Tuning a minibinder against a tetrapyrrole methylase domain-containing protein

The target is a tetrapyrrole methylase domain-containing protein from Azospirillaceae.

Target sequence: MSVAALDYRLSTLTALLGVVEALRSLTAAKQQKALSVLPAIDGYAVAAQECIRLLAPERATAGDKVTIVLGPDAGFTGGLAGRLAAAVPVGCSPLVVGSRLQAAFHARSWPVITVEGTSSRVEALPALATKLTNLLPADAAVAVISAKGHEIVCTKLPPLATRPGRHDLLMPLPGEVLLAAAGQQDREARLLHLLVLNHVAEQMARLTTLTGARERIRDRCASLSVELSMARQDGISQEIADLWAGRRVLQH

Starting binder sequence: MKVEDLSKDEKEEYYKEVIKRLFKKYGIDEDDSPQEIFRKLFLNNAMSEEDKEEFKSYLEFLNS

A model of the two together, with the target as the first chain:
């Protein structure tokens, strides 16, 4: 390979290394931001569960099962979308979040229900949790397949609890109305928690992949630097040999 | 006189006053949504243990 070709490849890989470093930095910042919101979400879940406990509801009989799969919108996740898709039981047509995960199911010709919404920004996750909650029947037994750390987990959310209404009593605060509100809040908070944990796991997987890419690019740069030095030395040796033989250095 | 000794009509009047007091104490307006009532009682300034017990007593009355 010519000196000019080696120099161009080395310059290109050095620029790529800069891009990978910027992506790593952005990914780390997204991870830290997502981790910082978890305590507040836990507080919402605790408050909702306290309200449900105080209302002493009867346990609802589970209706239809609904499966949700939470996945990434973007690449560089070390096959996370494929692993999440593989965790879905055969014959199941889940609700699927995340455009990369949706693409993984499409590539398998697997029928799914796609849920529109971005999982790429932690600020967008509350709206997505609300959308998912509004798609779920009150009596649904919900199974959520998502990433937590390095693991793929299945988390079960119960059907919403109920209690009998008392229409002949004080109307400003019927217990069944407050229970319905608390149940929806609990379901939404639990979904939001899973979305945030899934987002953290996506950023973790992306950081691992980008770190591997950085190491490979660094090794390539080191190898090309040696080749470039050798090619320049060979060019100098040929130039000296040409001068010794009474020939001029070749013009290019 | 204990609350369990009251007639049903007397209990209804007692619990109307309990709910009025709790709504005033926790800043609940008559046109608040159920979600807002939830936030004011359980999320913002969560009810005291005494108020929770009185609220539970009200709910038990509604189920009787």
């Amino acid at each position: 390979m010519s000196v000019a070709a080696l120099d161009y490849r080395l310059s290109t890989l050095t620029a790529l290394l800069g891009v990978v470093e910027a992506l790593r930095s952005l990914t780390a910042a997204k991870q830290q931001k997502a981790l910082s919101v978890l305590p507040a979400i836990d507080g919402y879940a605790v408050a909702a569960q306290e309200c449900i406990r105080l209302l002493a509801p009867e346990r609802a009989t589970a209706g239809d099962k609904v499966t949700i799969v939470l996945g990434p919108d973007a690449g560089f996740t070390g096959g996370l979308a494929g692993r999440l898709a593989a965790a879905v039981p055969v014959g199941c047509s889940p609700l699927v979040v995340g455009s990369r995960l949706q693409a993984a199911f499409h590539a398998r010709s697997w029928p799914v229900i796609t849920v529109e919404g971005t999982s790429s920004r932690v600020e967008a996750l509350p709206a997505l949790a609300t959308k998912l909650t509004n798609l779920l029947p009150a009596d649904a037994a919900v199974a959520v397949i998502s990433a937590k750390g390095h693991e793929i987990v299945c988390t079960k959310l119960p059907p919403l609890a109920t209690r009998p209404g008392r229409h002949d009593l004080l109307m400003p605060l019927p217990g069944e109305v407050l229970l319905a509100a608390a149940g929806q809040q609990d379901r939404e908070a639990r979904l939001l928690h899973l979305l945030v944990l899934n987002h953290v796991a996506e950023q973790m997987a992306r950081l691992t992949t980008l770190t591997g890419a950085r190491e490979r690019i660094r090794d390539r740069c080191a190898s090309l630097s040696v080749e470039l030095s050798m090619a320049r030395q060979d060019g100098i040796s040929q130039e000296i040999a040409d001068l010794w033989a009474g020939r001029r250095v070749l013009q290019h | 006189m204990k609350v369990e000794d009251l007639s049903k009509d007397e209990k209804e009047e007692y619990y109307k006053e309990v709910i009025k007091r709790l709504f005033k104490k926790y800043g609940i307006d008559e046109d608040d949504s159920p979600q807002e009532i939830f936030r004011k009682l359980f999320l913002n300034n969560a009810m005291s243990e005494e108020d929770k017990e009185e609220f539970k007593s009200y709910l038990e009355f509604l189920n009787s």

Every structure and every shift in binding here comes from prediction, not measurement.

Is the binder predicted to bind the target better with Lys56→Tyr?

Result: Yes, better. The starting binder has no reliable placement on the target, whereas this variant settles with Tyr56, in its third helix, against target Glu50 and Leu54. The ring probably covers that helical surface better than a flexible lysine does. This variant becomes the current lead.

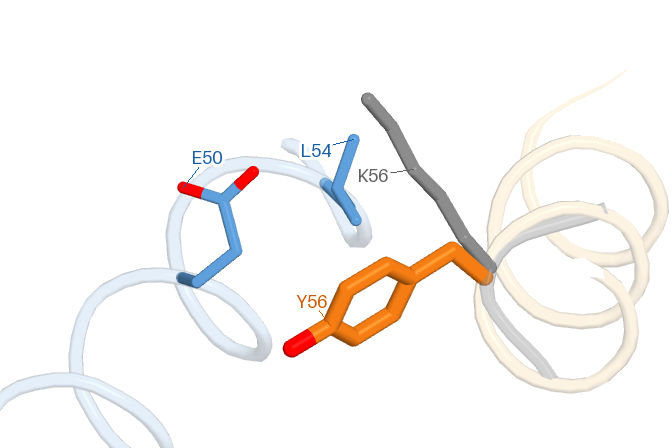
Lys56→Tyr beside target Glu50 and Leu54 (blue), with the old side chain (gray) overlaid on the pose of the new one (orange). In every panel, a dashed line is a polar contact in that particular model; some don't hold up in repeat predictions, and the text doesn't count them.

How does predicted binding shift, if at all, with Asp29→Pro?

Result: It hardly shifts. Neither residue in this binder loop keeps contact with the target. Elsewhere, binder Arg39 gains a salt bridge to target Glu188 and binder Glu12 meets target Leu169, but binder Phe23 leaves target Leu173 and binder Lys8 nears the target's like-charged Arg166. These changes may offset one another. Asp29 stays.

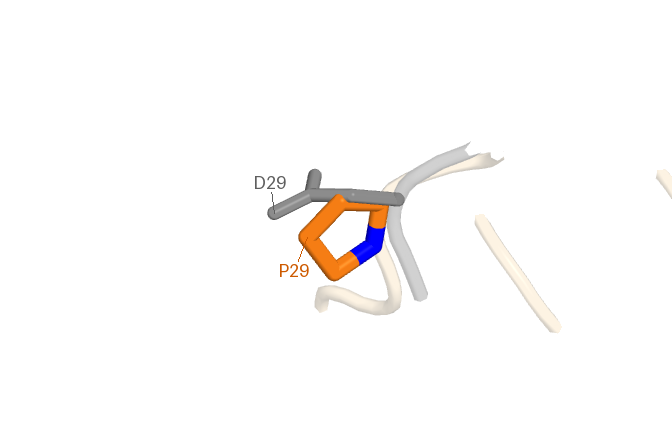
Asp29→Pro, with no target residue near enough to draw.

Does Lys8→Ala/Glu12→Asp/Asn63→Glu compromise modelled binding?

Result: Yes, severely. In the current lead's first helix, Lys8 has no lasting partner and Glu12 rests on target Met171, while Asn63 in the third helix grazes target Leu54, Leu55, Ala56 and Arg163. The variant cannot be placed reliably, and no single mutation can be blamed. All three are dropped.

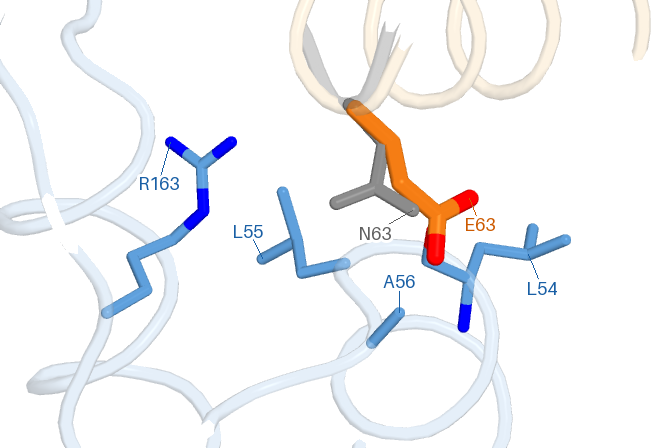
Asn63→Glu overlaid on the earlier pose, near target Leu54, Leu55, Ala56 and Arg163.

Does Phe38→Tyr improve the computed affinity?

Result: No, it drops. Phe38, in the binder's second helix, nestles among target Ala47, Ala48, Cys51, Ala182 and Gln185. Tyrosine adds a hydrogen bond to the backbone of target Ala48 but loses Cys51. Fitting a hydroxyl into this largely nonpolar pocket may cost more than the bond repays. Phe38 stays.

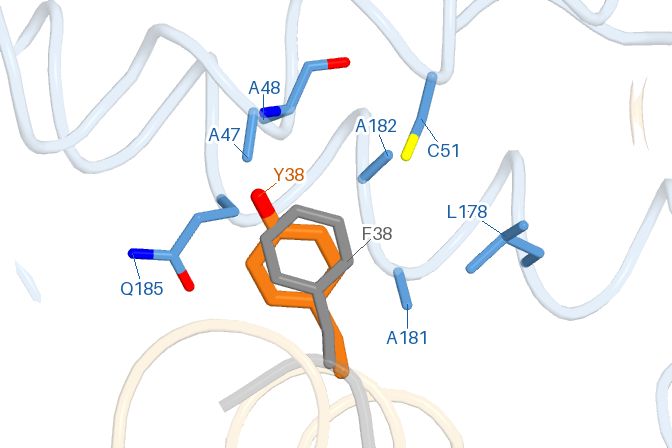
Phe38→Tyr among target residues including Ala47, Ala48, Cys51, Ala182 and Gln185.

Is binding expected to be better with Leu59→Phe?

Result: No, far worse. Leu59, in the binder's third helix, fits against target Cys51, Leu54, Leu55 and Leu178. With phenylalanine, no dependable bound arrangement emerges. Both side chains are hydrophobic, which suggests that shape matters here and a flat ring fits poorly. Leu59 stays.

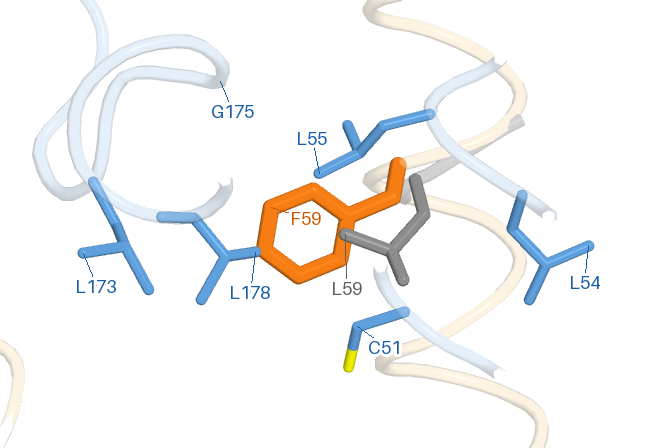
Leu59→Phe overlaid on the earlier pose, near target Cys51, Leu54, Leu55 and Leu178.

Which way, if any, does predicted binding move with Phe23→Arg/Leu59→Pro/Asn63→Lys?

Result: Sharply downward. The binder's placement becomes uncertain. Arginine puts a charge where first-helix Phe23 lies against target Leu173, proline may distort the third helix at its hydrophobic contact, and Lys63 may repel target Arg163. Any of these could contribute, and none is kept.

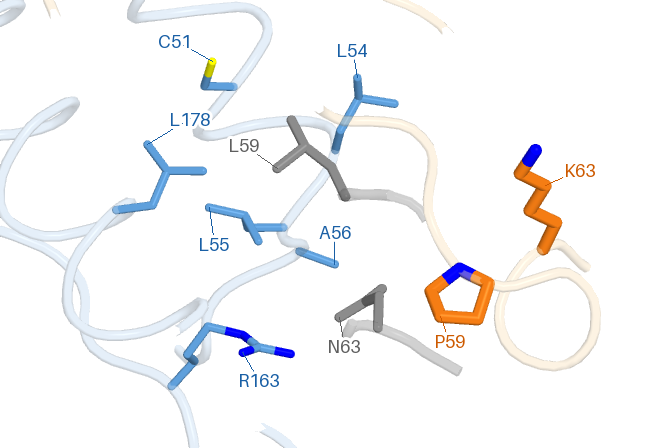
Leu59→Pro/Asn63→Lys overlaid on the earlier pose, near target Cys51, Leu54, Leu55 and Arg163.

Does Leu59→Tyr weaken binding in the model?

Result: Yes, it does. Tyr59 touches target Leu55 and Arg163, giving up leucine's contacts with Cys51, Leu54 and Leu178. Binder Asn63 gains a hydrogen bond to target Arg163, but binder Phe42, Phe55 and Tyr56 part from target Ala47, Leu173 and Glu50, respectively. The ring seems to miss leucine's niche and unsettle the surrounding interface. The current lead stands.

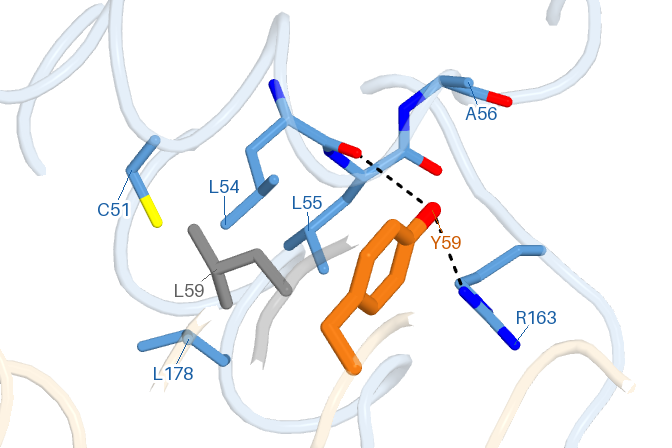
Leu59→Tyr near target Cys51, Leu54, Leu55, Arg163 and Leu178.

Does predicted affinity improve with Glu12→Arg/Val18→Ile/Asn63→Arg?

Result: No, it is roughly steady. Binder position 12 still rests on target Met171 despite its reversed charge, perhaps through the side chain's carbon stem. Position 18, also in the first helix, has no stable target contact either way. Arg63 leans on target Leu55 and Ala56, which asparagine only brushes. Binder Lys16 gains target Leu170, while binder Phe38 loses target Cys51. The mutations are not kept.

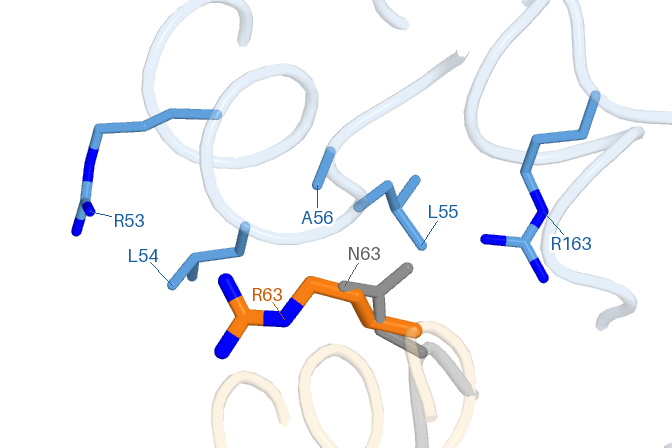
Asn63→Arg near target Leu54, Leu55, Ala56 and Arg163.

Does the modelled binder hold the target better with Lys16→Arg/Phe42→Pro/Tyr58→Arg?

Result: No, much worse. In the current lead, Lys16 meets target Met171 and Pro172, and Phe42 covers target Ala47 and Cys51. Binder Tyr58 lies against target Met171 and Leu173, hydrogen-bonding to the latter's backbone. The variant yields no trustworthy complex and is set aside. Losing rings from the second and third helices is a plausible cause, though the mutations' effects cannot be separated.

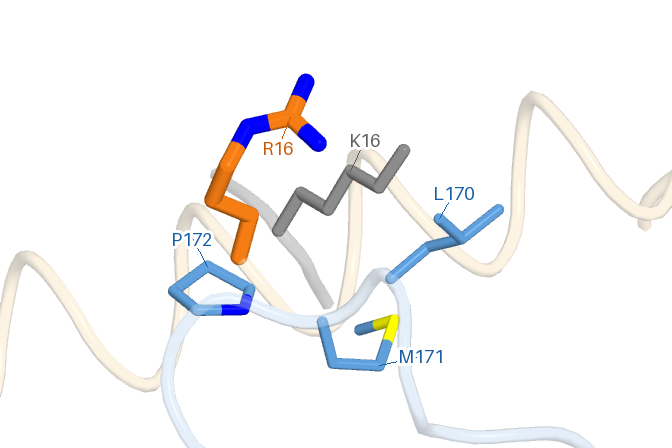
Lys16→Arg overlaid on the earlier pose, near target Leu170, Met171 and Pro172.

What happens to computed binding with Tyr15→Phe/Lys16→Leu/Leu59→Gln?

Result: It falls steeply. In the current lead's first helix, Tyr15 skims target Met171 and Lys16 lies along the same target loop. The variant has no well-defined placement. A polar Gln59 facing the target's leucines is a likely culprit, but the other mutations may share the blame. None carries forward.

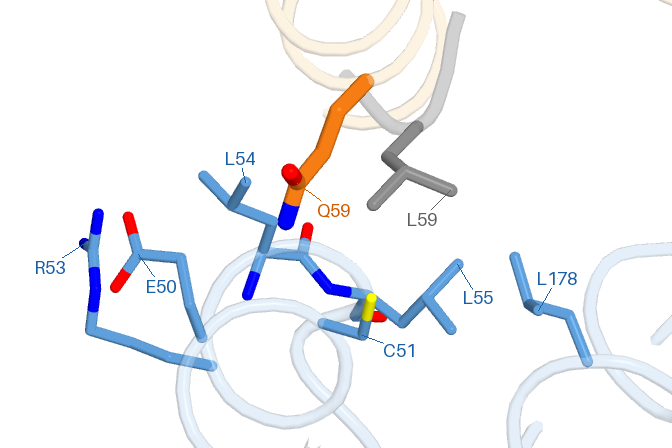
Leu59→Gln overlaid on the earlier pose, near target Cys51, Leu54, Leu55 and Leu178.

Is Leu59→Trp predicted to compromise binding?

Result: Yes, badly. No convincing complex remains when tryptophan replaces the leucine that sits between target helices. Every aromatic replacement tried here fares worse, suggesting that the niche favors a compact, branched side chain. Leu59 stays.

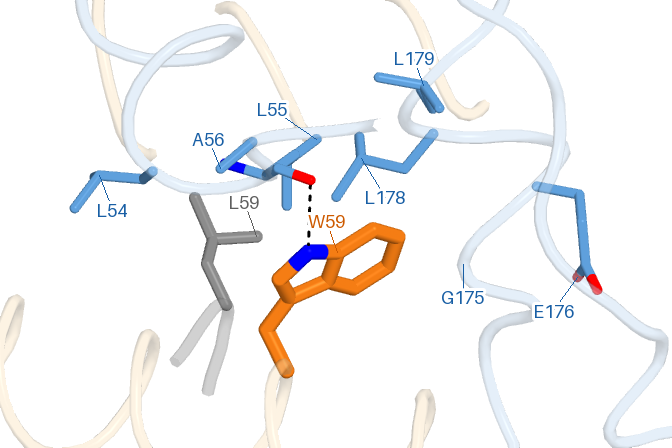
Leu59→Trp near target Leu54, Leu55, Gly175 and Leu178.

Does Pro34→Gly/Gln35→Asn/Glu53→Lys raise the expected affinity?

Result: Yes, greatly. In the binder's second helix, Pro34 rests on target Val177, whereas Gly34 only grazes Val177 and Ala181. Binder Asn35 brushes target Ala181 and Gln184 as glutamine does, and also Gln185. Position 53, in the third helix, holds no target contact before or after. These contacts do not explain so large a gain, and no mutation can be credited alone. All three enter the current lead.

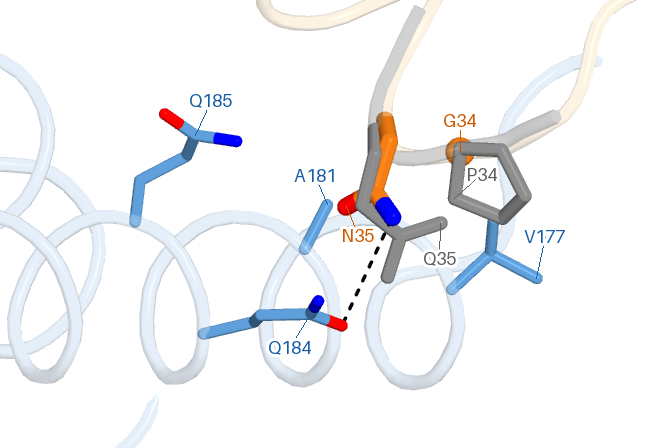
Pro34→Gly/Gln35→Asn near target Val177, Ala181, Gln184 and Gln185.

Does Ile37→Pro give better predicted binding?

Result: No, far worse. Ile37, in the binder's second helix, presses against target Leu173, and with proline the binder no longer docks convincingly. Proline shortens the hydrophobic reach and cannot donate a backbone hydrogen bond, so both packing and helix may suffer. Ile37 stays.

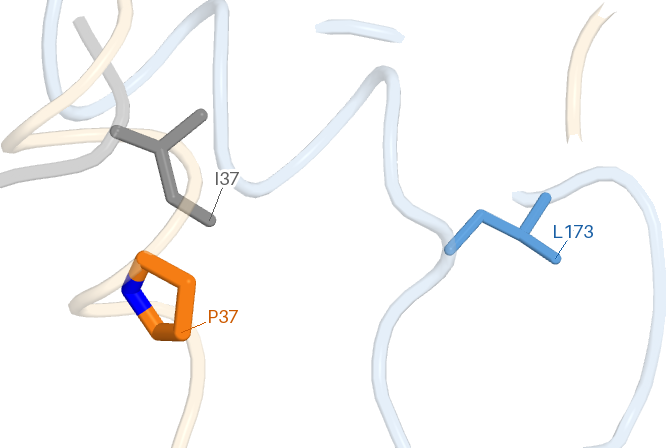
Ile37→Pro beside target Leu173.

How, if at all, does modelled binding respond to Leu43→Trp?

Result: It shifts upward. Leu43, in a binder loop, touches only target Tyr44, while tryptophan also reaches Ala40 and Ile41. Its broad ring probably buries more of this hydrophobic surface. Elsewhere, binder Lys8 forms a salt bridge with target Asp168 while nearing positive Arg166, binder Glu12 meets target Leu169, and binder Leu62 leaves target Asp168. Trp43 joins the current lead.

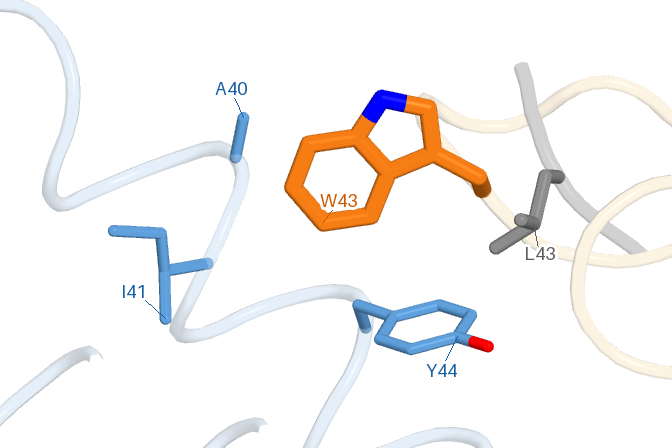
Leu43→Trp beside target Ala40, Ile41 and Tyr44.

Does Phe42→Leu compromise computed binding?

Result: Yes, heavily. Phe42, in the binder's second helix, spans target Tyr44, Ala47 and Cys51, but leucine scarcely reaches Ala47 and Cys51. Binder Lys8, Asn35 and Trp43 also lose their respective salt bridge, hydrogen bond and packing with target Asp168, Gln185 and Ala40. The ring's reach apparently helps seat the whole binder. Phe42 stays.

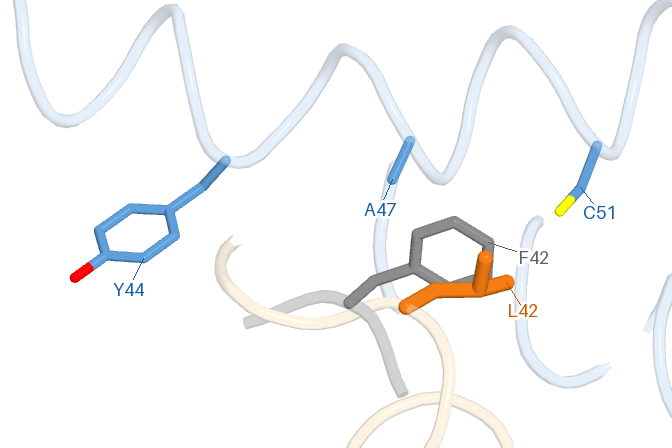
Phe42→Leu beside target Tyr44, Ala47 and Cys51.

The best design overall carries Pro34→Gly/Gln35→Asn/Leu43→Trp/Glu53→Lys/Lys56→Tyr. It has a confidently modelled interface and is predicted to bind far better than the start.

Final binder sequence: MKVEDLSKDEKEEYYKEVIKRLFKKYGIDEDDSGNEIFRKLFWNNAMSEEDKKEFYSYLEFLNS

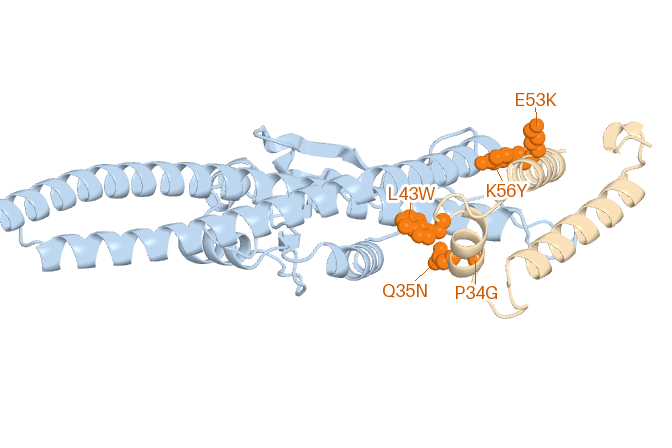
The final complex, with the target pale blue, the binder pale orange and side chains that differ from the start as orange spheres.

The predictions favor a binder whose hydrophobic side chains match the shape of the target's helices: Phe38 in the pocket around target Ala48 and Ala182, Phe42 and Trp43 around target Tyr44, Tyr56 over target Glu50 and Leu54, and Leu59 against target Cys51, Leu54, Leu55 and Leu178. They also favor binder Gly34, Asn35 and Lys53 as a set.

In the best model, binder Phe23, Ile37, Phe55, Tyr58 and Phe61 cover the target loop from Leu169 to Leu173. Binder Lys8 and Arg39 add salt bridges to target Asp168 and Glu188, though no variant isolates their value.

The predictions argue against an aromatic ring at binder position 59, an added hydroxyl at 38, a smaller leucine at 42, and proline at helical positions such as 37 that press on the target.